Biochemist: The target is the maize protein translation factor SUI1 homolog: MSDLDIQIPTAFDPFAEANAGDSGAAAGSKDYVHVRIQQRNGRKSLTTVQGLKKEFSYSKILKDLKKEFCCNGTVVQDPELGQVIQLQGDQRKNVSNFLVQAGIVKKEHIKIHGF

The starting antibody Fv, numbered sequentially along each chain, is: VH: EVQLVQSGAEVKKPGASVKVSCKASGYTSRLTTMHWVRQAPGQGLEWIGYIFPGYGTTTYRRKFQGRVTMTADTSTSTVYMELSSLRSEDTAVYYCARRDLRTGVEGLDYWGQGTLVTVSS VL: DVQVTQSPSSLSASVGDRVTITCRSSQSSLWFDGIDLLSWYLHKPGKAPQLLIYEASNRFSGVPDRFSGSGSGTDFTLTISSLQPEDFATYYCQQQDDTRYTFGQGTKVEIK

A model of the two together, with the target as the first chain:
Amino acid sequence: MSDLDIQIPTAFDPFAEANAGDSGAAAGSKDYVHVRIQQRNGRKSLTTVQGLKKEFSYSKILKDLKKEFCCNGTVVQDPELGQVIQLQGDQRKNVSNFLVQAGIVKKEHIKIHGF
Amino acid sequence: EVQLVQSGAEVKKPGASVKVSCKASGYTSRLTTMHWVRQAPGQGLEWIGYIFPGYGTTTYRRKFQGRVTMTADTSTSTVYMELSSLRSEDTAVYYCARRDLRTGVEGLDYWGQGTLVTVSS
Amino acid sequence: DVQVTQSPSSLSASVGDRVTITCRSSQSSLWFDGIDLLSWYLHKPGKAPQLLIYEASNRFSGVPDRFSGSGSGTDFTLTISSLQPEDFATYYCQQQDDTRYTFGQGTKVEIK
Repeated sequence: MSDLDIQIPTAFDPFAEANAGDSGAAAGSKDYVHVRIQQRNGRKSLTTVQGLKKEFSYSKILKDLKKEFCCNGTVVQDPELGQVIQLQGDQRKNVSNFLVQAGIVKKEHIKIHGF
Repeated sequence: EVQLVQSGAEVKKPGASVKVSCKASGYTSRLTTMHWVRQAPGQGLEWIGYIFPGYGTTTYRRKFQGRVTMTADTSTSTVYMELSSLRSEDTAVYYCARRDLRTGVEGLDYWGQGTLVTVSS
Repeated sequence: DVQVTQSPSSLSASVGDRVTITCRSSQSSLWFDGIDLLSWYLHKPGKAPQLLIYEASNRFSGVPDRFSGSGSGTDFTLTISSLQPEDFATYYCQQQDDTRYTFGQGTKVEIK
């Protein structure tokens, strides 16, 4: 049995072109994805991913990221930010590479932040 | 260890299509992109595009847009590249190569053995 | 489209020589956090290409330390500090834009 025997659900075709029109939100509120690092005293840092479009399955993406990056993680619901993916450790490079290569976000629409 | 095994050499006539397969074995993951690169006789390496099987995305070099189609069968760990409307300048060795997004290595770290495609009248 | 140009196109050298190959990209390869998306490969006839360097200066696993890469932005150099018999090959740099890869035209290193 190869590592690729795991079935990939197609229900999350995240590339369906039903973006909310052109995302016609206020002109200055670009649909950016924010990748941040949070340091806590005496604990491992956390990487957060905020702003993925709602049509994506956050839980399925998180499952892949946890398995493949060998880290803990969760999806939290934030009243202002919506769903936020949290990953243990500094996963900023790894998650950003994934998002761009999977076609989920263009490189120019990712903002990567430090502490 | 990762191995990429490609299908055998092909001889085609102009105007036909060719479909080359690349089967992965060993440690592989859902976070792997599979790239295709060719080398025509006396020429350098030319990137064609990639497929991200786990997410169904493809990206092609502009000059191949409309003539190339990449697909994957995740149940057999196999990706395919089909090139249509073949011309004599498509004669080349075609390589598949992987990028493992888990490691942070942006280069193509493992390559198949290559498939010679000859287009002749 | 990104253009990637190597210099020289070919060179002749002897075992033990120091060899330098340059790579110039028409667009910056720089990404966030100072990362340059530029790789180097070695290719021998009848064999698959081999990754040598990624991110401009990081040696891939198993690559001898006589291979080193340097540079940033648009200008990069591959150096072989002491050429060995197995190093006669064609060398390629490869730049990554967003998702698209561009190879240089190659530099053939031949035995003198």

Structural biologist: None of these binders has been made or tested, so all structures and binding effects are predictions.

Biochemist: Tell me if light W31G compromises binding.

Structural biologist: No, predicted binding is intact. The tryptophan rests against target S96, N97 and K107, while glycine makes no lasting contact. A new hydrogen bond from the light L30 backbone to target K107 may compensate. The starting design remains the parent sequence.

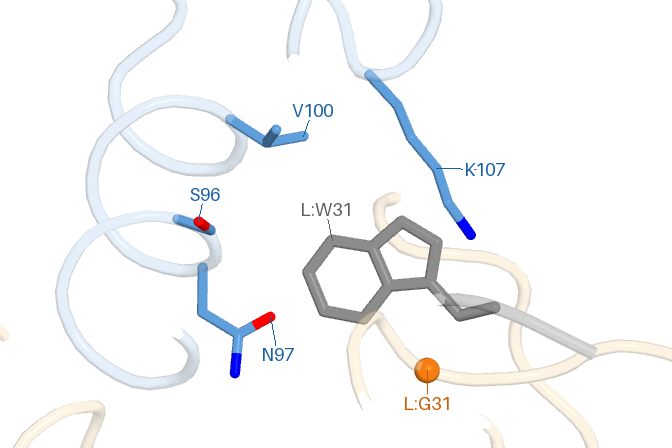
Light W31G, with the old side chain gray, the new residue orange, and target S96, N97, V100 and K107 blue. The close-ups each come from a single predicted structure, whose polar contacts are dashed; the text follows the consensus of the predictions, so the two can differ.

Biochemist: I only have budget for variants that improve binding. Does heavy T28N, F52N, Y55F and G104Q qualify?

Structural biologist: It doesn't; predicted binding goes down. The pose shifts, both original rings' contacts with target F98 disappear, and heavy Y55F removes the hydroxyl that bonds to target D64. Heavy Q104 loses a backbone bond to target K93, while heavy position 28 makes no steady contact either way. Lost aromatic packing is a plausible cause, though no replacement is isolated.

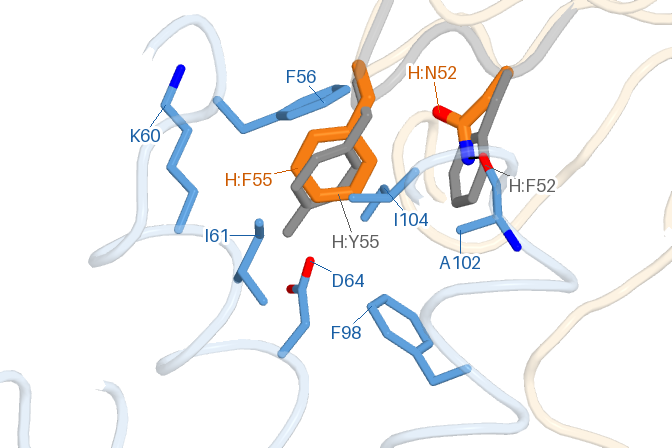
Heavy Y55F and F52N near target D64, F98 and A102, with the old binder overlaid on the new pose.

Biochemist: Is light W31Y an improvement over the parent sequence?

Structural biologist: No, it's predicted to be on par. The smaller ring keeps target K107 and trades S96 and N97 for V100. Since glycine is also tolerated, tryptophan seems dispensable in this background.

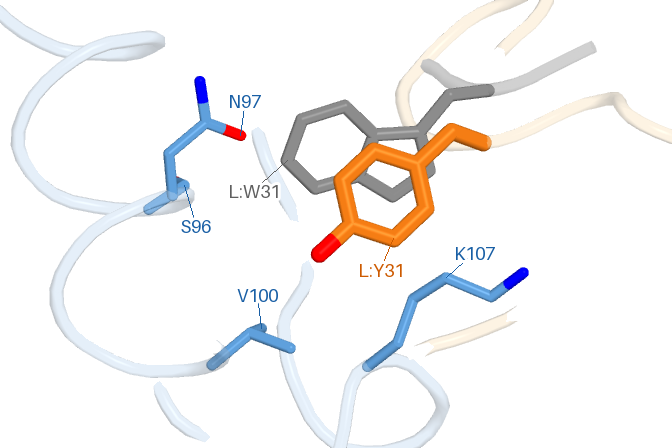
Light W31Y beside target S96, N97, V100 and K107.

Biochemist: Is heavy T57I and R102K with light W31Y and F32L worth pursuing?

Structural biologist: No, it's predicted to bind far worse. In the parent sequence, heavy T57 bonds to the target A102 backbone, heavy R102 pairs with target E68, and the light-chain rings touch target K93, N97 and I112, among others. Isoleucine lacks threonine's hydroxyl, which might matter, but the variant has no reliable pose to explain the loss.

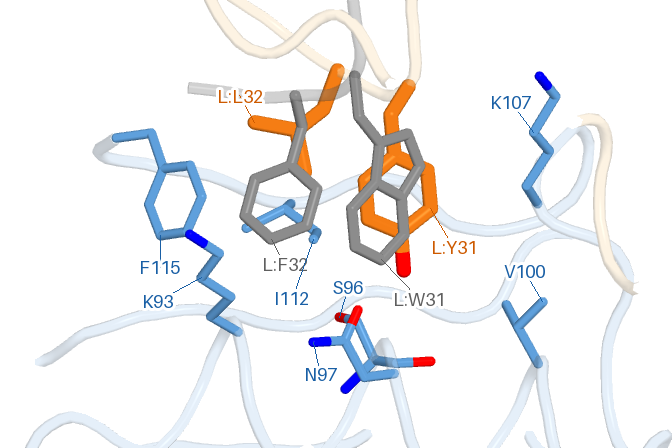
Light W31Y and F32L with target K93, N97, K107 and I112.

Biochemist: Is heavy R99L likely to strengthen binding?

Structural biologist: No, it's predicted to be neutral. Leucine gives up arginine's contact with target Q101, and salt bridges from heavy R102 and E106 also go. New packing of heavy L101 against target F98 may help offset that.

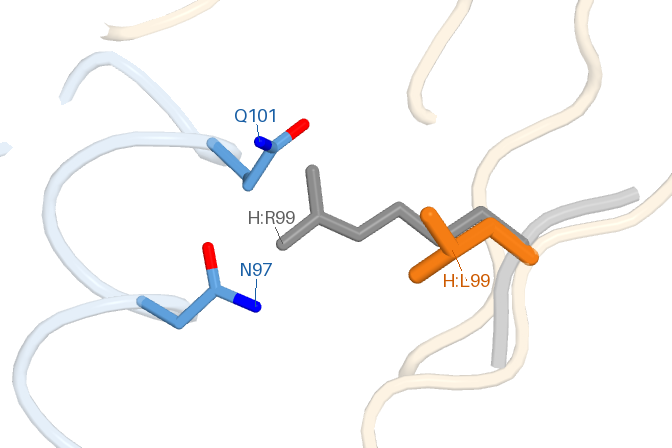
Heavy R99L near target N97 and Q101.

Biochemist: Tell me if heavy R99Y with light S29A, W31G and D98G compromises binding.

Structural biologist: No, modelled binding holds steady. Heavy Y99 adds a hydrogen bond to target Q101, while the glycines remove the tryptophan's packing and the aspartate's salt bridge to target K107. Light position 29 stays out of contact. Gains and losses may cancel, and the parent sequence stands.

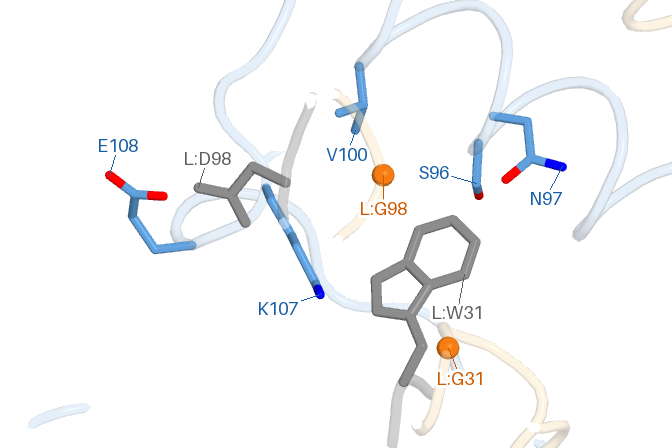
Light D98G and W31G near target N97, V100, K107 and E108.

Biochemist: Does light F32L qualify for my budget?

Structural biologist: It qualifies; predicted binding goes up. Phenylalanine touches target K93 and I112, whereas leucine lies against K107, I110 and I112. Its branched shape may fit those aliphatic surfaces better, and neighbouring light W31 gains a hydrogen bond to target N97. This becomes the parent sequence, even though the same replacement appears in an earlier losing combination.

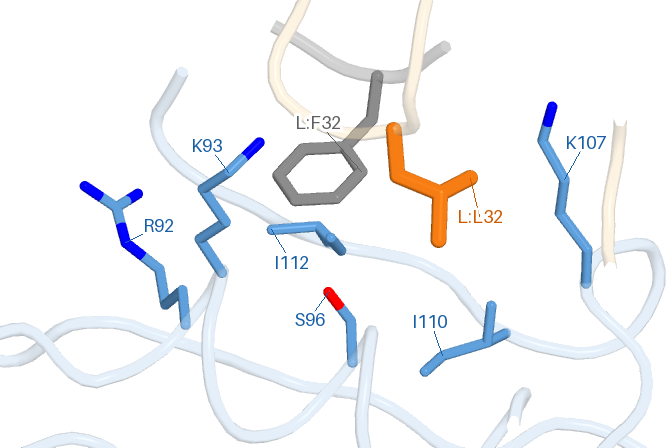
Light F32L beside target K93, K107, I110 and I112.

Biochemist: Is heavy G54S, R99Y and E106R with light D33L an improvement over that?

Structural biologist: Yes, a predicted improvement. Three positions with little or no contact gain hydrogen bonds: the heavy S54 backbone to target K60, heavy Y99 to target N97, and heavy R106 to target N94. Light D33L exchanges a salt bridge with target K93 for packing across R92, K93 and I112, suggesting that the long stems of these basic residues offer useful nonpolar surface. No replacement earns sole credit, and all four carry forward.

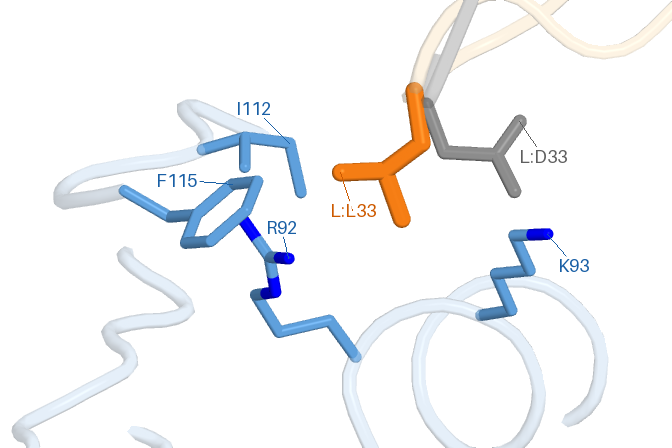
Light D33L beside target R92, K93, I112 and F115.

Biochemist: Is heavy R106L worth pursuing?

Structural biologist: Not for binding; the prediction is essentially unchanged. Leucine still leans on target K93 but cannot bond to N94, so that bond and the positive charge appear dispensable. Arginine stays.

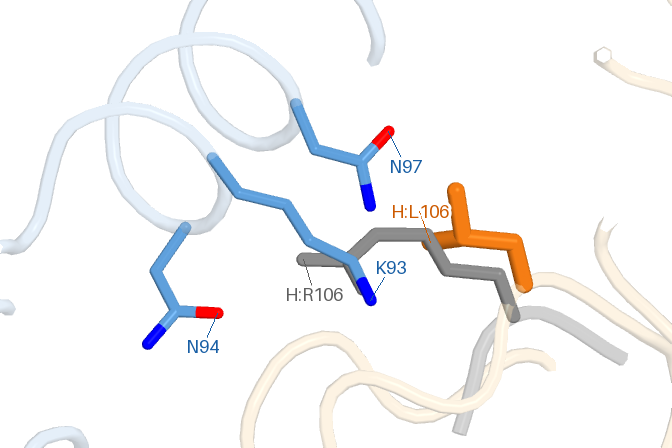
Heavy R106L near target K93, N94 and N97.

Biochemist: Is heavy L31F, R102K and R106E with light L33D likely to strengthen binding?

Structural biologist: No, it's predicted to weaken it greatly. Heavy F31 extends its contacts to target D64 and L65, and heavy K102 forms a salt bridge with target E68. But light D33 trades leucine's packing for a salt bridge to target K93 and contact with F115, and heavy E106 bonds to target N97 instead of N94. Heavy S54 and Y99 also lose their hydrogen bonds. Either the restored acids or the bulkier ring could contribute; new salt bridges evidently guarantee nothing.

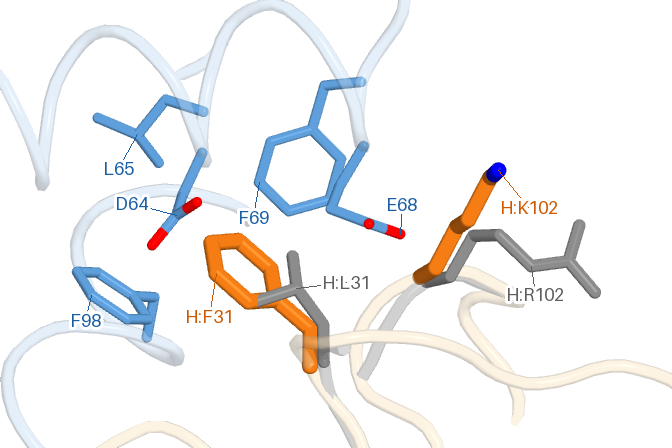
Heavy L31F and R102K near target D64, E68, F69 and F98, with the old binder overlaid on the new pose.

Biochemist: Tell me if heavy R106T with light W31H, L32V and Y101L compromises binding.

Structural biologist: Yes, predicted binding is compromised. Heavy T106 only grazes the target, light H31 touches just target K93 in place of tryptophan's broad patch, and light L101 loses tyrosine's hydrogen bond to target Q101. Light V32 keeps leucine's contacts, so the cost may lie among the other three.

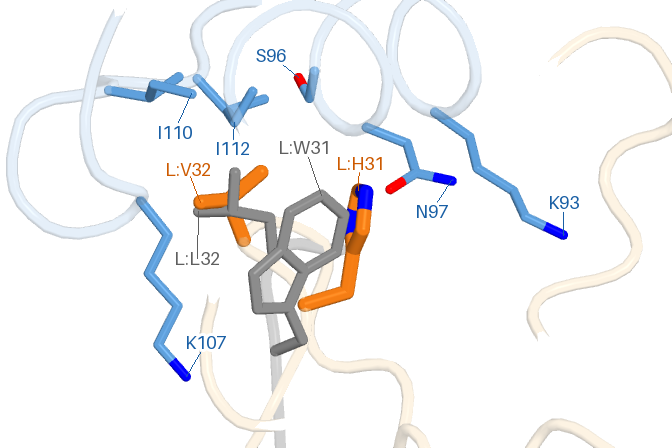
Light L32V and W31H near target K93, K107, I110 and I112, with the old binder overlaid on the new pose.

Biochemist: Does heavy R30T and R106E with light W31G and D98G make my budget?

Structural biologist: It doesn't; computed binding falls. The pose moves, and heavy T30 bonds to target E68 in place of arginine's salt bridge to D64. Heavy E106 pairs with target K93 but loses N94, and both glycines shed packing against target V100 and K107. Those glycines are tolerated in an earlier variant, which points tentatively to the heavy replacements.

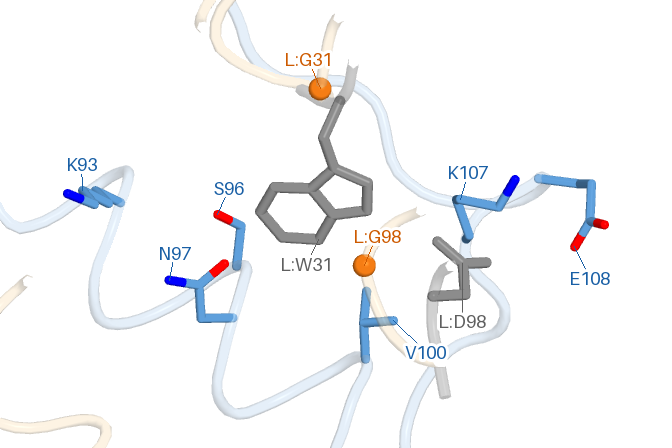
Light D98G and W31G with target K93, V100, K107 and E108.

Biochemist: Is heavy Y27R and R106Y with light L30V and I35Q an improvement over the parent sequence?

Structural biologist: No, it's modelled as on par. Heavy R27 loses a hydrogen bond to target E68, light Q35 eases away from target K93, and light position 30 remains marginal. Heavy Y106 lies against target K93 and N97 instead of bonding to N94, and light E55 regains a salt bridge to target K93, perhaps balancing the losses.

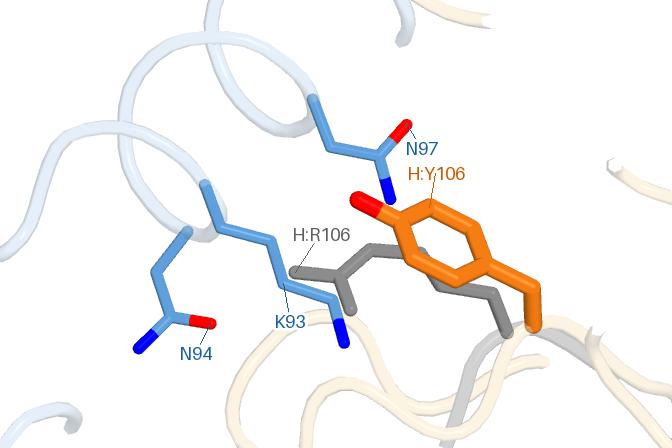
Heavy R106Y near target K93, N94 and N97.

Biochemist: Is heavy Y50T, F52L and T57Q with light D98W worth pursuing?

Structural biologist: No, it's expected to bind far worse. The three original heavy residues together cover target F98, Q101 and A102 and bond to the backbone there, while light D98 touches target V100 and K107. Disrupting that cluster could be costly, but without a dependable pose the new contacts are unknown.

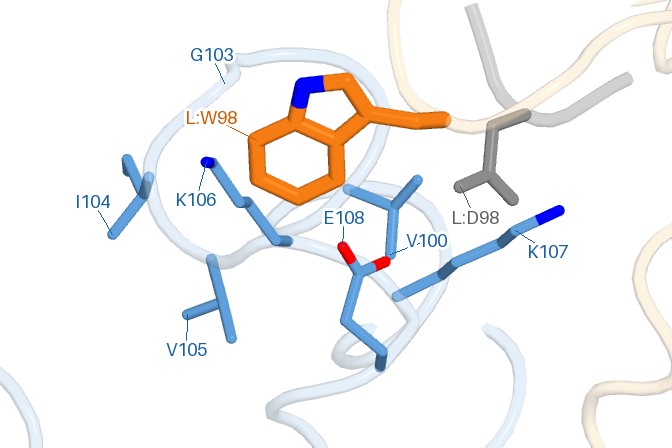
Light D98W with target V100, K107 and E108.

Biochemist: Is light D98G alone likely to strengthen binding?

Structural biologist: Yes, it's predicted to, and it carries forward. Glycine keeps the backbone hydrogen bond to target Q101 and removes a negative charge near target E108. Some packing goes, but light D97 gains a salt bridge to target K107 and light Q96 a hydrogen bond to target N97. Less repulsion and a more adaptable loop may explain the gain.

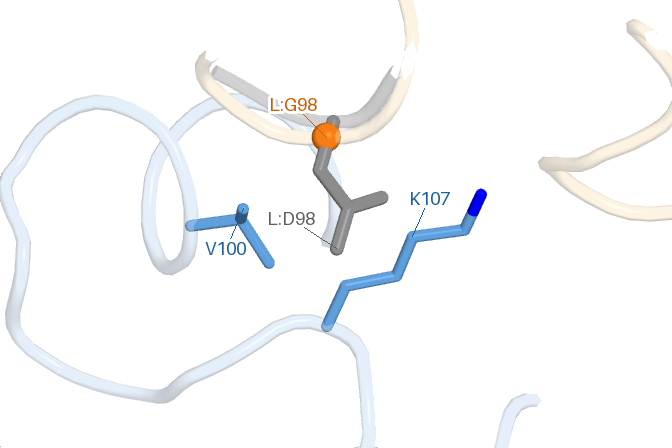
Light D98G near target V100 and K107, with the old binder overlaid on the new pose.

Biochemist: Which design is best overall?

Structural biologist: The one carrying heavy G54S, R99Y and E106R with light F32L, D33L and D98G. It has a confidently modelled interface and is predicted to bind far better than the start: VH: EVQLVQSGAEVKKPGASVKVSCKASGYTSRLTTMHWVRQAPGQGLEWIGYIFPSYGTTTYRRKFQGRVTMTADTSTSTVYMELSSLRSEDTAVYYCARYDLRTGVRGLDYWGQGTLVTVSS VL: DVQVTQSPSSLSASVGDRVTITCRSSQSSLWLLGIDLLSWYLHKPGKAPQLLIYEASNRFSGVPDRFSGSGSGTDFTLTISSLQPEDFATYYCQQQDGTRYTFGQGTKVEIK

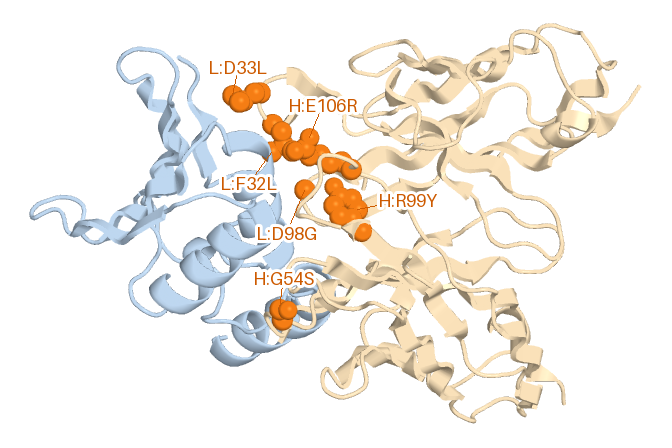
The final complex, with the target pale blue, the binder pale orange and changed side chains as orange spheres.

Biochemist: What does this target want from a binder?

Structural biologist: The predictions favor an aromatic and aliphatic core over target F98, Q101 and A102, supplied by heavy L31, Y50, F52, Y55 and L101. Polar anchors surround it: heavy R30 to target D64, heavy T57 to the target A102 backbone, heavy Y99 to target N97, and light Y101 to target Q101.

They also favor leucines at light 32 and 33, around target K93, and glycine over aspartate at light 98. Only the gains at light 32 and 98 are isolated by single replacements. Heavy 106 accepts arginine, leucine or tyrosine, and light 31 is permissive, at least in the starting design.

They argue against stripping the heavy-chain aromatics, replacing heavy R30 or T57, or restoring acids at heavy 106 and light 33 simply because target K93 is positive, though each of those warnings rests on combined replacements.